# Working through a minibinder against a halobacterial output domain protein

The target is a halobacterial output domain-containing protein from Haladaptatus, and the sequence used may be only one domain of it. The binder is a 72-residue minibinder. Nothing here was measured: the structures and the binding outcomes alike are computational predictions.

Target sequence: MNNQSNMGKSERAICQFEGNDRPSETVLEAVATVEETEPWNLQPPLYGSLDPDALDSLLMSETPPEQVAFAYLGHDVTVGCDGHVIVE

Starting binder sequence: SLAELAEFLREFLKLIPHAEEPNQTVTLRQRDGTTYELTARGGEVVEVTLRIRDPRGRVREETWLYRRRPPQ

Folding the sequences together gives this model.
């Protein structure tokens, strides 16, 4: 059994956004945590993988999906309408 | 209905990045367990595959092409 994911927190990040926060910003925070860098150092920008304004609009709508998942910088990113962002 | 699906897809398609990116797959999961998986690839002409899995596991798949042209 291989269960090295999440055991040390250095392999995944979980971040949360609230009503005033943009989900796309929280995605950048979570990815930056895994990359051990600052969000503004991430290259290439998120826009090249997924439209961040569209992501925000979708998740901040009156009837958001339960989850949105996509790849960014080689990571699997999952964003929940409950405010959680998981990067692995 | 097809009209409701078309509206949903229009918003979903906005998530697709600009041309010249590698293939991208975006998955949406609804509260009832239905998943929508959108795979887009290509450049000036984008091939989009939408795969819909309902809560009972039945799958529908549609593929179409459209031109997505950024300003020059």
């Amino acid at each position: 059994m291989n269960n090295q994911s999440n055991m040390g927190k250095s392999e995944r990040a979980i971040c949360q956004f609230e009503g005033n926060d943009r989900p796309s910003e929280t995605v950048l925070e979570a990815v930056a945590t895994v990359e051990e860098t600052e969000p503004w150092n991430l290259q290439p920008p998120l826009y090249g993988s997924l439209d961040p304004d569209a992501l925000d609009s979708l998740l901040m709508s009156e009837t958001p999906p339960e989850q949105v998942a996509f790849a960014y910088l080689g990571h699997d990113v999952t964003v929940g309408c409950d405010g959680h962002v998981i990067v692995e | 209905s097809l009209a409701e699906l078309a509206e949903f897809l229009r918003e979903f398609l906005k998530l697709i990045p600009h041309a010249e990116e590698p293939n991208q797959t975006v998955t949406l999961r609804q509260r009832d367990g239905t998943t929508y998986e959108l795979t887009a690839r290509g450049g000036e002409v984008v091939e989009v595959t939408l795969r819909i899995r309902d809560p009972r596991g039945r799958v529908r798949e549609e593929t179409w092409l459209y031109r997505r042209r950024p300003p020059q």

The site on the target combines a helical part (Y47, G48, S49, A54, L55, L58), a strand running from E66 to A71, and loop residues including L50, D51, P64 and P65. It is largely greasy, with L50 and L58 prominent, but acidic residues sit nearby.

The starting binder meets it with the end of its first helix, the loop after it, and its first strand. Binder L15 sits against target L50, A54 and L55, while binder T27 and R29 pair backbone to backbone with the target strand. Each round below tried one change on the template, meaning the best design so far.

## 1. Round 1: L28Y

Relative to the template, L28Y was predicted to make a much poorer binder of the target. L28 is on the binder's first strand, where its side chain rested on target L58, P65 and V68. With tyrosine, the model could not place the binder reliably, so there are no new contacts to interpret. The larger, more polar aromatic side chain probably suits this greasy spot less well than leucine. The starting design remained the template.

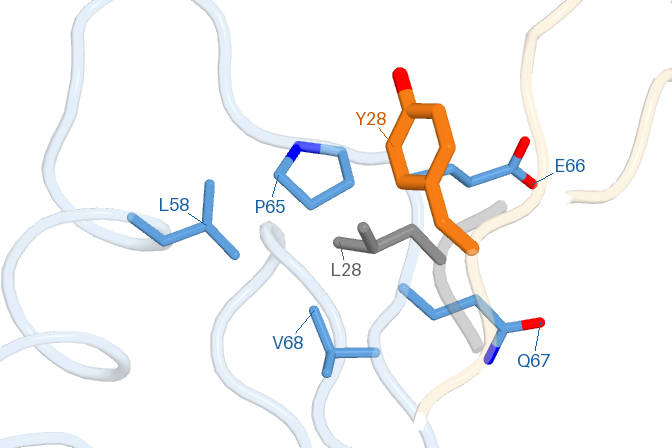
Close-up of L28Y, with the old side chain in gray, the new one in orange and target residues L58, P65, E66, Q67 and V68 in blue. Here and below, any dashes link polar atoms that lie close in one sampled model; the text follows the consensus of the predictions, so the two can differ.

## 2. Round 2: E21D

Against the target, the E21D variant was predicted to perform on par with the template. E21 is in a binder loop and made only slight contact with target G48. Aspartate kept that marginal contact. It also keeps the negative charge on a shorter side chain, which may be why so little changed. The template stayed as it was.

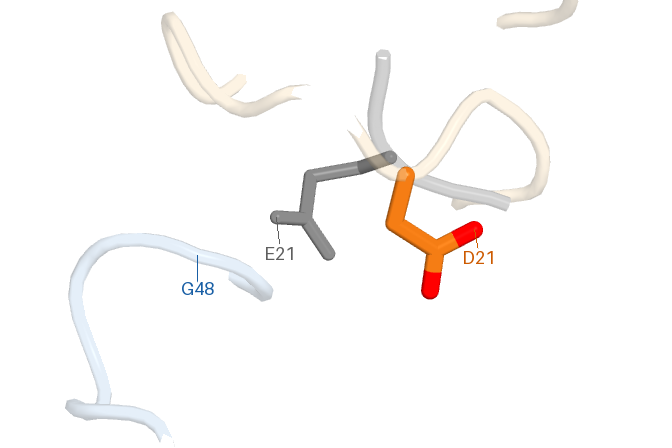
Close-up of E21D beside target residue G48.

## 3. Round 3: W64F

According to the prediction, the W64F variant bound the target no differently from the template. W64 is on the binder's fourth strand, away from the interface, and neither tryptophan nor phenylalanine held a steady contact with the target. Both are aromatic, so the swap was mild in character. Elsewhere, the binder's Q24 side chain lost its hydrogen bond to the backbone of target A71, with no clear predicted cost. W64 was kept in the template.

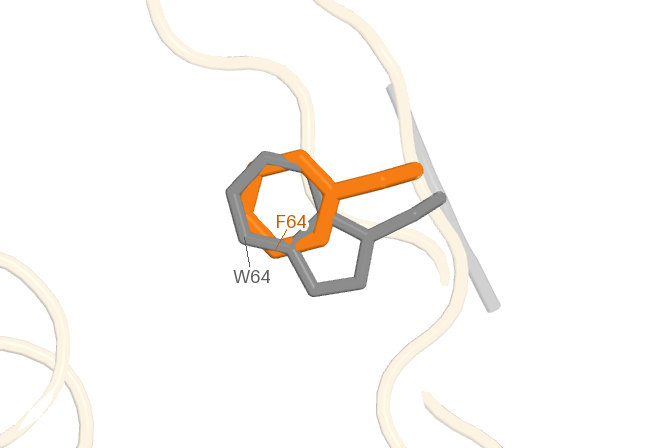
Close-up of W64F, with no target residue close enough to be drawn.

## 4. Round 4: Q24M

The Q24M variant's predicted affinity for the target increased. Q24, on the first strand, had used its side chain to hydrogen-bond to the backbone of target S49 and A71. Methionine gave up both bonds and touched S49 only lightly, while binder P17 gained contact with target L50. A likely reason is that a greasy side chain suits the surroundings of L50 better than a polar one, even at the price of two hydrogen bonds. Q24M was carried forward into the template.

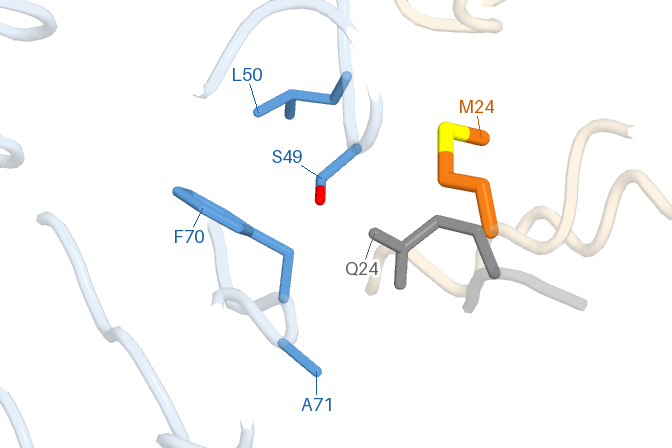
Close-up of Q24M with target residues S49, L50, F70 and A71.

## 5. Round 5: N23D

The binder bearing N23D was predicted to stick to the target worse than the template did. N23 neighbors M24 on the first strand and had no steady contact with the target, before or after the change. The contacts therefore don't explain the loss. One possibility is charge: aspartate adds a negative charge to a binder facing a target rich in acidic residues. The template kept N23.

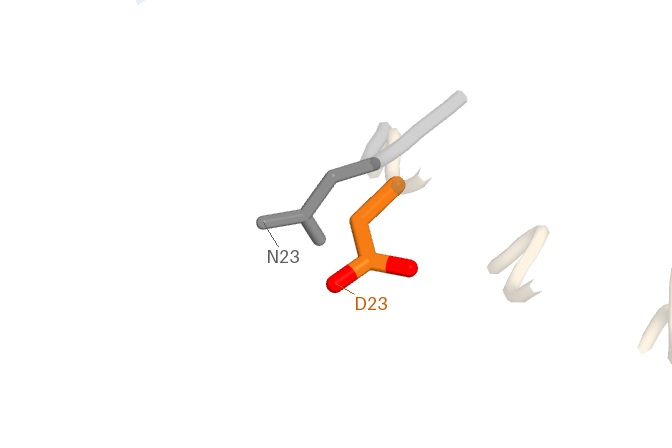
Close-up of N23D, with no target residue close enough to be drawn.

## 6. Round 6: V26F

In terms of binding the target, V26F presumably made the binder inferior to the template. V26, on the first strand, lightly touched target L50, V68, A69 and F70. Phenylalanine pressed more firmly against L50 and F70, yet the prediction still went down. The extra bulk may cost more than the added contact returns, although the listed contacts don't show where that cost falls. V26 stayed in the template.

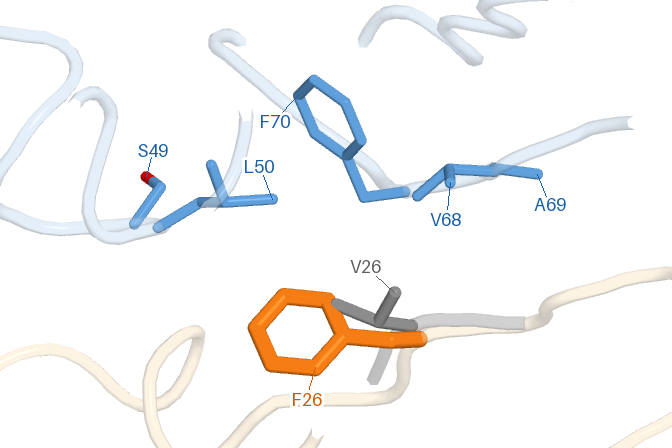
Close-up of V26F with target residues S49, L50, V68, A69 and F70.

## 7. Round 7: T27V

Relative to the template, T27V was predicted to make an equivalent binder of the target. T27 sits mid-strand and pairs with target A69 through backbone atoms on both sides. Valine kept that pairing intact. Since the bond doesn't depend on the side chain, and the two side chains are similar in size, a neutral result is unsurprising. The template kept T27.

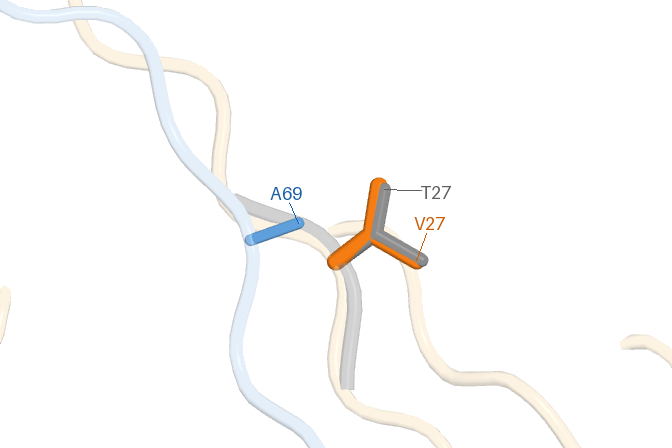
Close-up of T27V with target residue A69.

## 8. Round 8: L28K

Against the target, the L28K variant was predicted to perform on par with the template, but it did so in a shifted pose. Leucine had rested on target P65 and V68. Lysine stayed against P65, and its side chain hydrogen-bonded to the backbone of target T63.

The strand pairing was rearranged: binder T27 lost its backbone bond with A69, R29 lost its backbone bonds with E66 and Q67, and N23 gained one with A71. M24 also reached L50. These new contacts may offset the lost ones, so this is weak evidence that lysine suits the original arrangement. L28 stayed in the template.

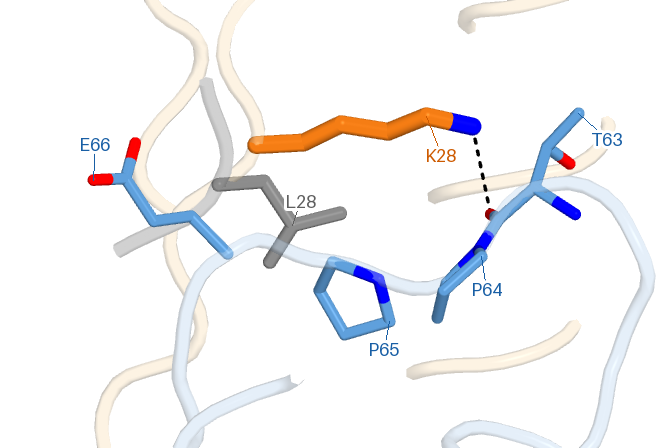
Close-up of L28K, with the old binder laid onto the new pose and target residues T63, P64, P65 and E66 drawn.

## 9. Round 9: P17H

According to the prediction, the P17H variant bound the target much worse than the template. P17, in the loop after the first helix, had sat against target G48, S49 and L50. Histidine held none of these steadily. Binder H18 gained contact with D51, and Q30 with P65, but this was apparently not enough. Replacing a compact, nonpolar residue with a larger, polar one probably suits this contact poorly. P17 stayed in the template.

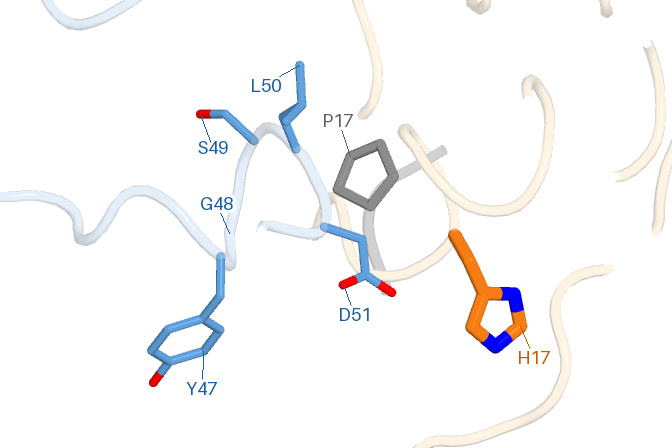
Close-up of P17H with target residues Y47, G48, S49, L50 and D51.

## 10. Round 10: M24K

The M24K variant's predicted affinity for the target decreased sharply. This was the position already changed from glutamine to methionine. Lysine looked busier than methionine: its side chain hydrogen-bonded to the backbone of target G48 and lay against S49, and binder V26 moved onto L50. In exchange, P17 lost its contact with L50. A charged side chain is probably a poor match for this partly greasy patch, whatever bonds it forms. M24 stayed in the template.

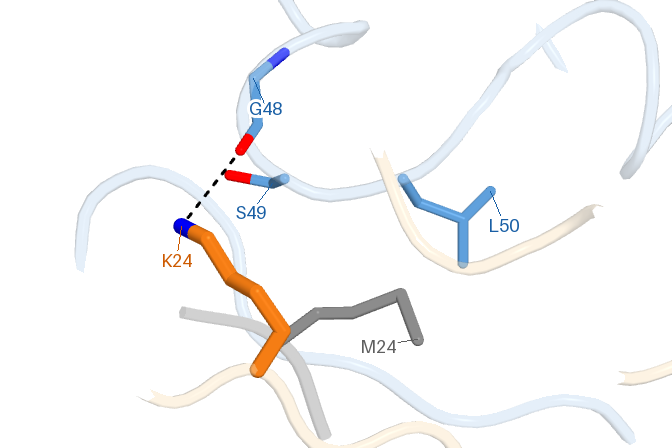
Close-up of M24K with target residues G48, S49 and L50.

## 11. Round 11: R29L

The binder bearing R29L was predicted to stick to the target as well as the template did. R29, on the first strand, pairs backbone to backbone with target E66 and Q67. Leucine preserved both bonds and rested its side chain on the same two residues. M24 also gained contact with L50, and V26 with F70. The retained backbone pairing may explain why losing the positive charge did so little. The template kept R29.

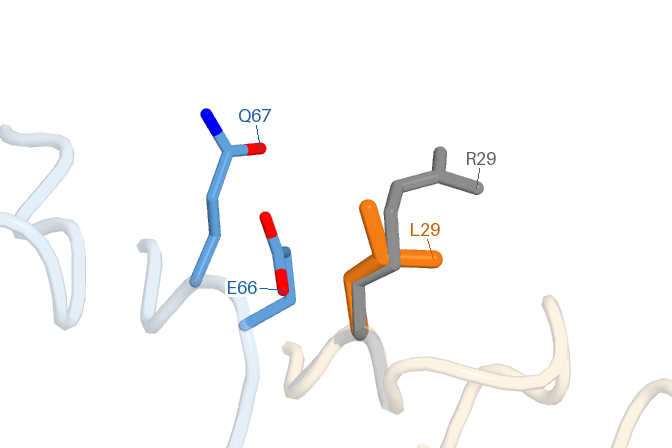
Close-up of R29L with target residues E66 and Q67.

## 12. Round 12: L15K

In terms of binding the target, L15K presumably made the binder far inferior to the template. L15, near the end of the first helix, had been buried against target L50, A54, L55 and L58, with a backbone-to-backbone bond to D51. Lysine kept L50, added S49 and hydrogen-bonded through its side chain to the backbone of Y47, but the pose shifted.

P17 lost all its contacts with G48, S49 and L50. New contacts from binder S1, E4 and F8 did not rescue the prediction. Placing a charge in a greasy pocket is the likely problem. L15 stayed in the template.

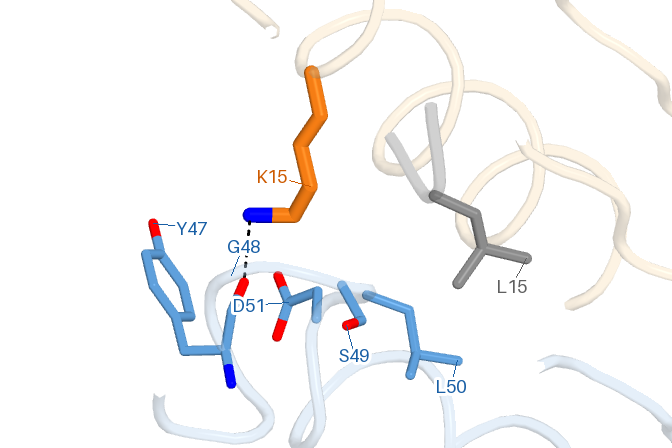
Close-up of L15K, with the old binder laid onto the new pose and target residues Y47, G48, S49, L50 and D51 drawn.

## 13. Round 13: L15V

Relative to the template, L15V was predicted to make a much poorer binder of the target. Here the greasy character was preserved and only size was reduced. Valine touched S49 alone, losing the leucine's contacts with L50, A54, L55 and L58 and the backbone bond to D51. The pose shifted again, and P17 again lost its three partners, though M24 gained S49. The shorter side chain probably can't fill the space leucine did. L15 remained in the template.

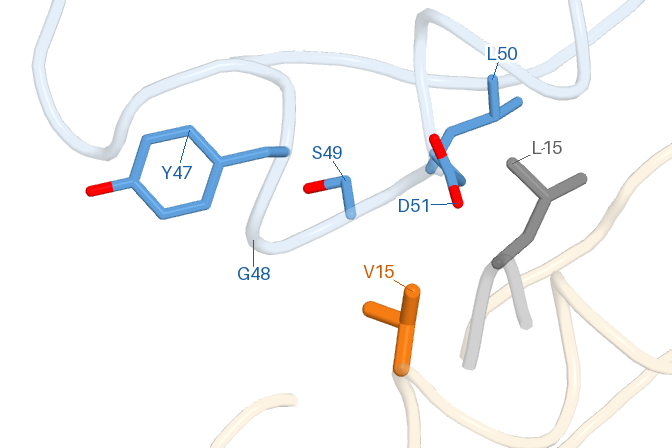
Close-up of L15V, with the old binder laid onto the new pose and target residues Y47, G48, S49, L50 and D51 drawn.

## 14. Round 14: Y66R

Against the target, the Y66R variant was predicted to perform better than the template. Y66 is on the fourth strand and, like the arginine replacing it, had no steady contact with the target. Binder V26 did settle more firmly on L50 and F70, but nothing shows how the change caused that. The added positive charge may help at longer range against an acidic target. Y66R joined Q24M in the template.

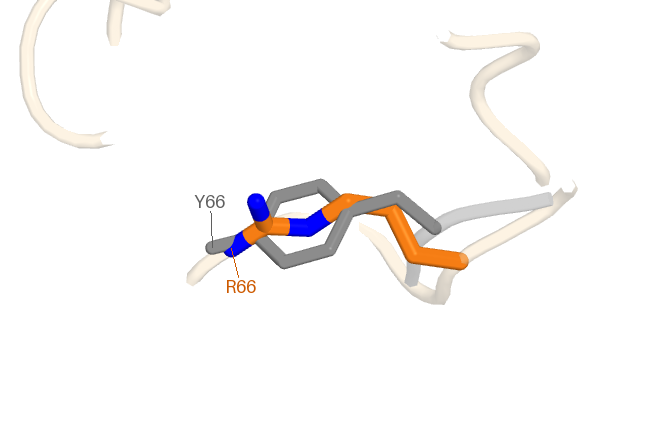
Close-up of Y66R, with no target residue close enough to be drawn.

## 15. Round 15: E11Y

According to the prediction, the E11Y variant bound the target worse than the template. E11 is on the first helix and only grazed target L58. Tyrosine grazed both A54 and L58, so it gained a little reach without forming a firm contact. The contacts don't account for the decline; the bulk of the aromatic ring may be awkward here. E11 stayed in the template.

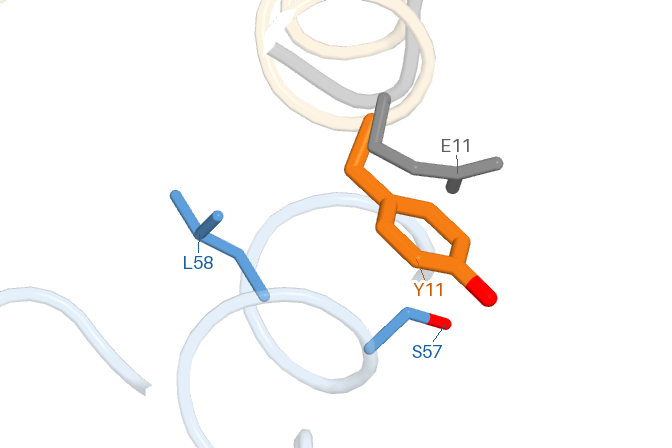
Close-up of E11Y with target residues S57 and L58.

## 16. Round 16: P22V

The P22V variant's predicted affinity for the target increased. P22 lies at the start of the first strand, and neither proline nor valine touched the target steadily. The differences were elsewhere: binder F8 reached L58 and M24 reached L50, while V26 let go of L50. These shifts are consistent with a better fit against the greasy part of the site, but they don't establish how P22V produced it. The change was carried forward.

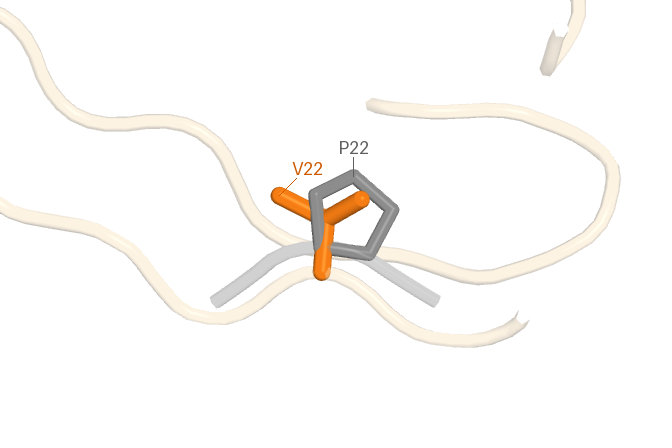
Close-up of P22V, with no target residue close enough to be drawn.

## The final design

The best design overall carries Q24M, Y66R and P22V, and it was predicted to bind far better than the starting binder.

Final binder sequence: SLAELAEFLREFLKLIPHAEEVNMTVTLRQRDGTTYELTARGGEVVEVTLRIRDPRGRVREETWLRRRRPPQ

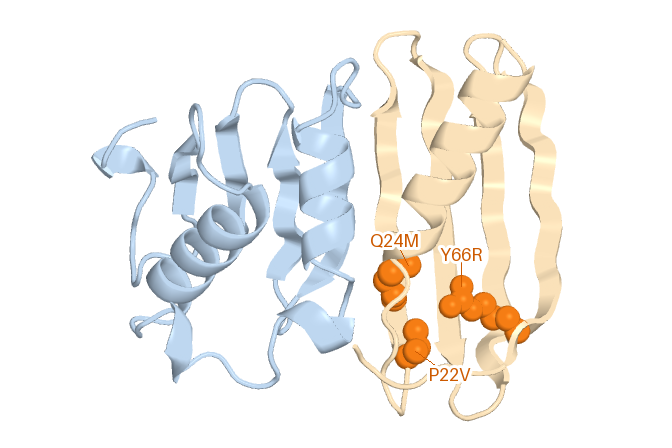
The whole final complex, with the target in pale blue, the binder in pale orange and the side chains that differ from the start shown as orange spheres.

## What this target wants from a binder

The predictions favor a leucine at position 15, filling the space beside target L50, A54, L55 and L58. Both a charged replacement and a shorter greasy one were strongly disfavored. They also favor keeping the compact P17 against G48, S49 and L50, though histidine was the only alternative tried.

At position 24, the predictions favor uncharged, greasy methionine over glutamine, and disfavor lysine strongly. At 26, valine looks preferable to phenylalanine: more contact did not mean better predicted binding. At 28, leucine is the safe choice; tyrosine was strongly disfavored, while lysine broke even only by shifting the pose.

Positions 27 and 29 appear to contribute mainly through backbone pairing with A69, E66 and Q67, so their side chains have some freedom. In the final model, R29 also forms a salt bridge with E66, but R29L came out level in an earlier template, so that arginine isn't clearly essential.

Away from direct contact, Y66R and P22V were favored, while N23D was not. Avoiding extra negative charge is a reasonable working idea against this acidic target, but only a tentative one. Positive charge is no cure-all either, as lysine at 15 and 24 shows.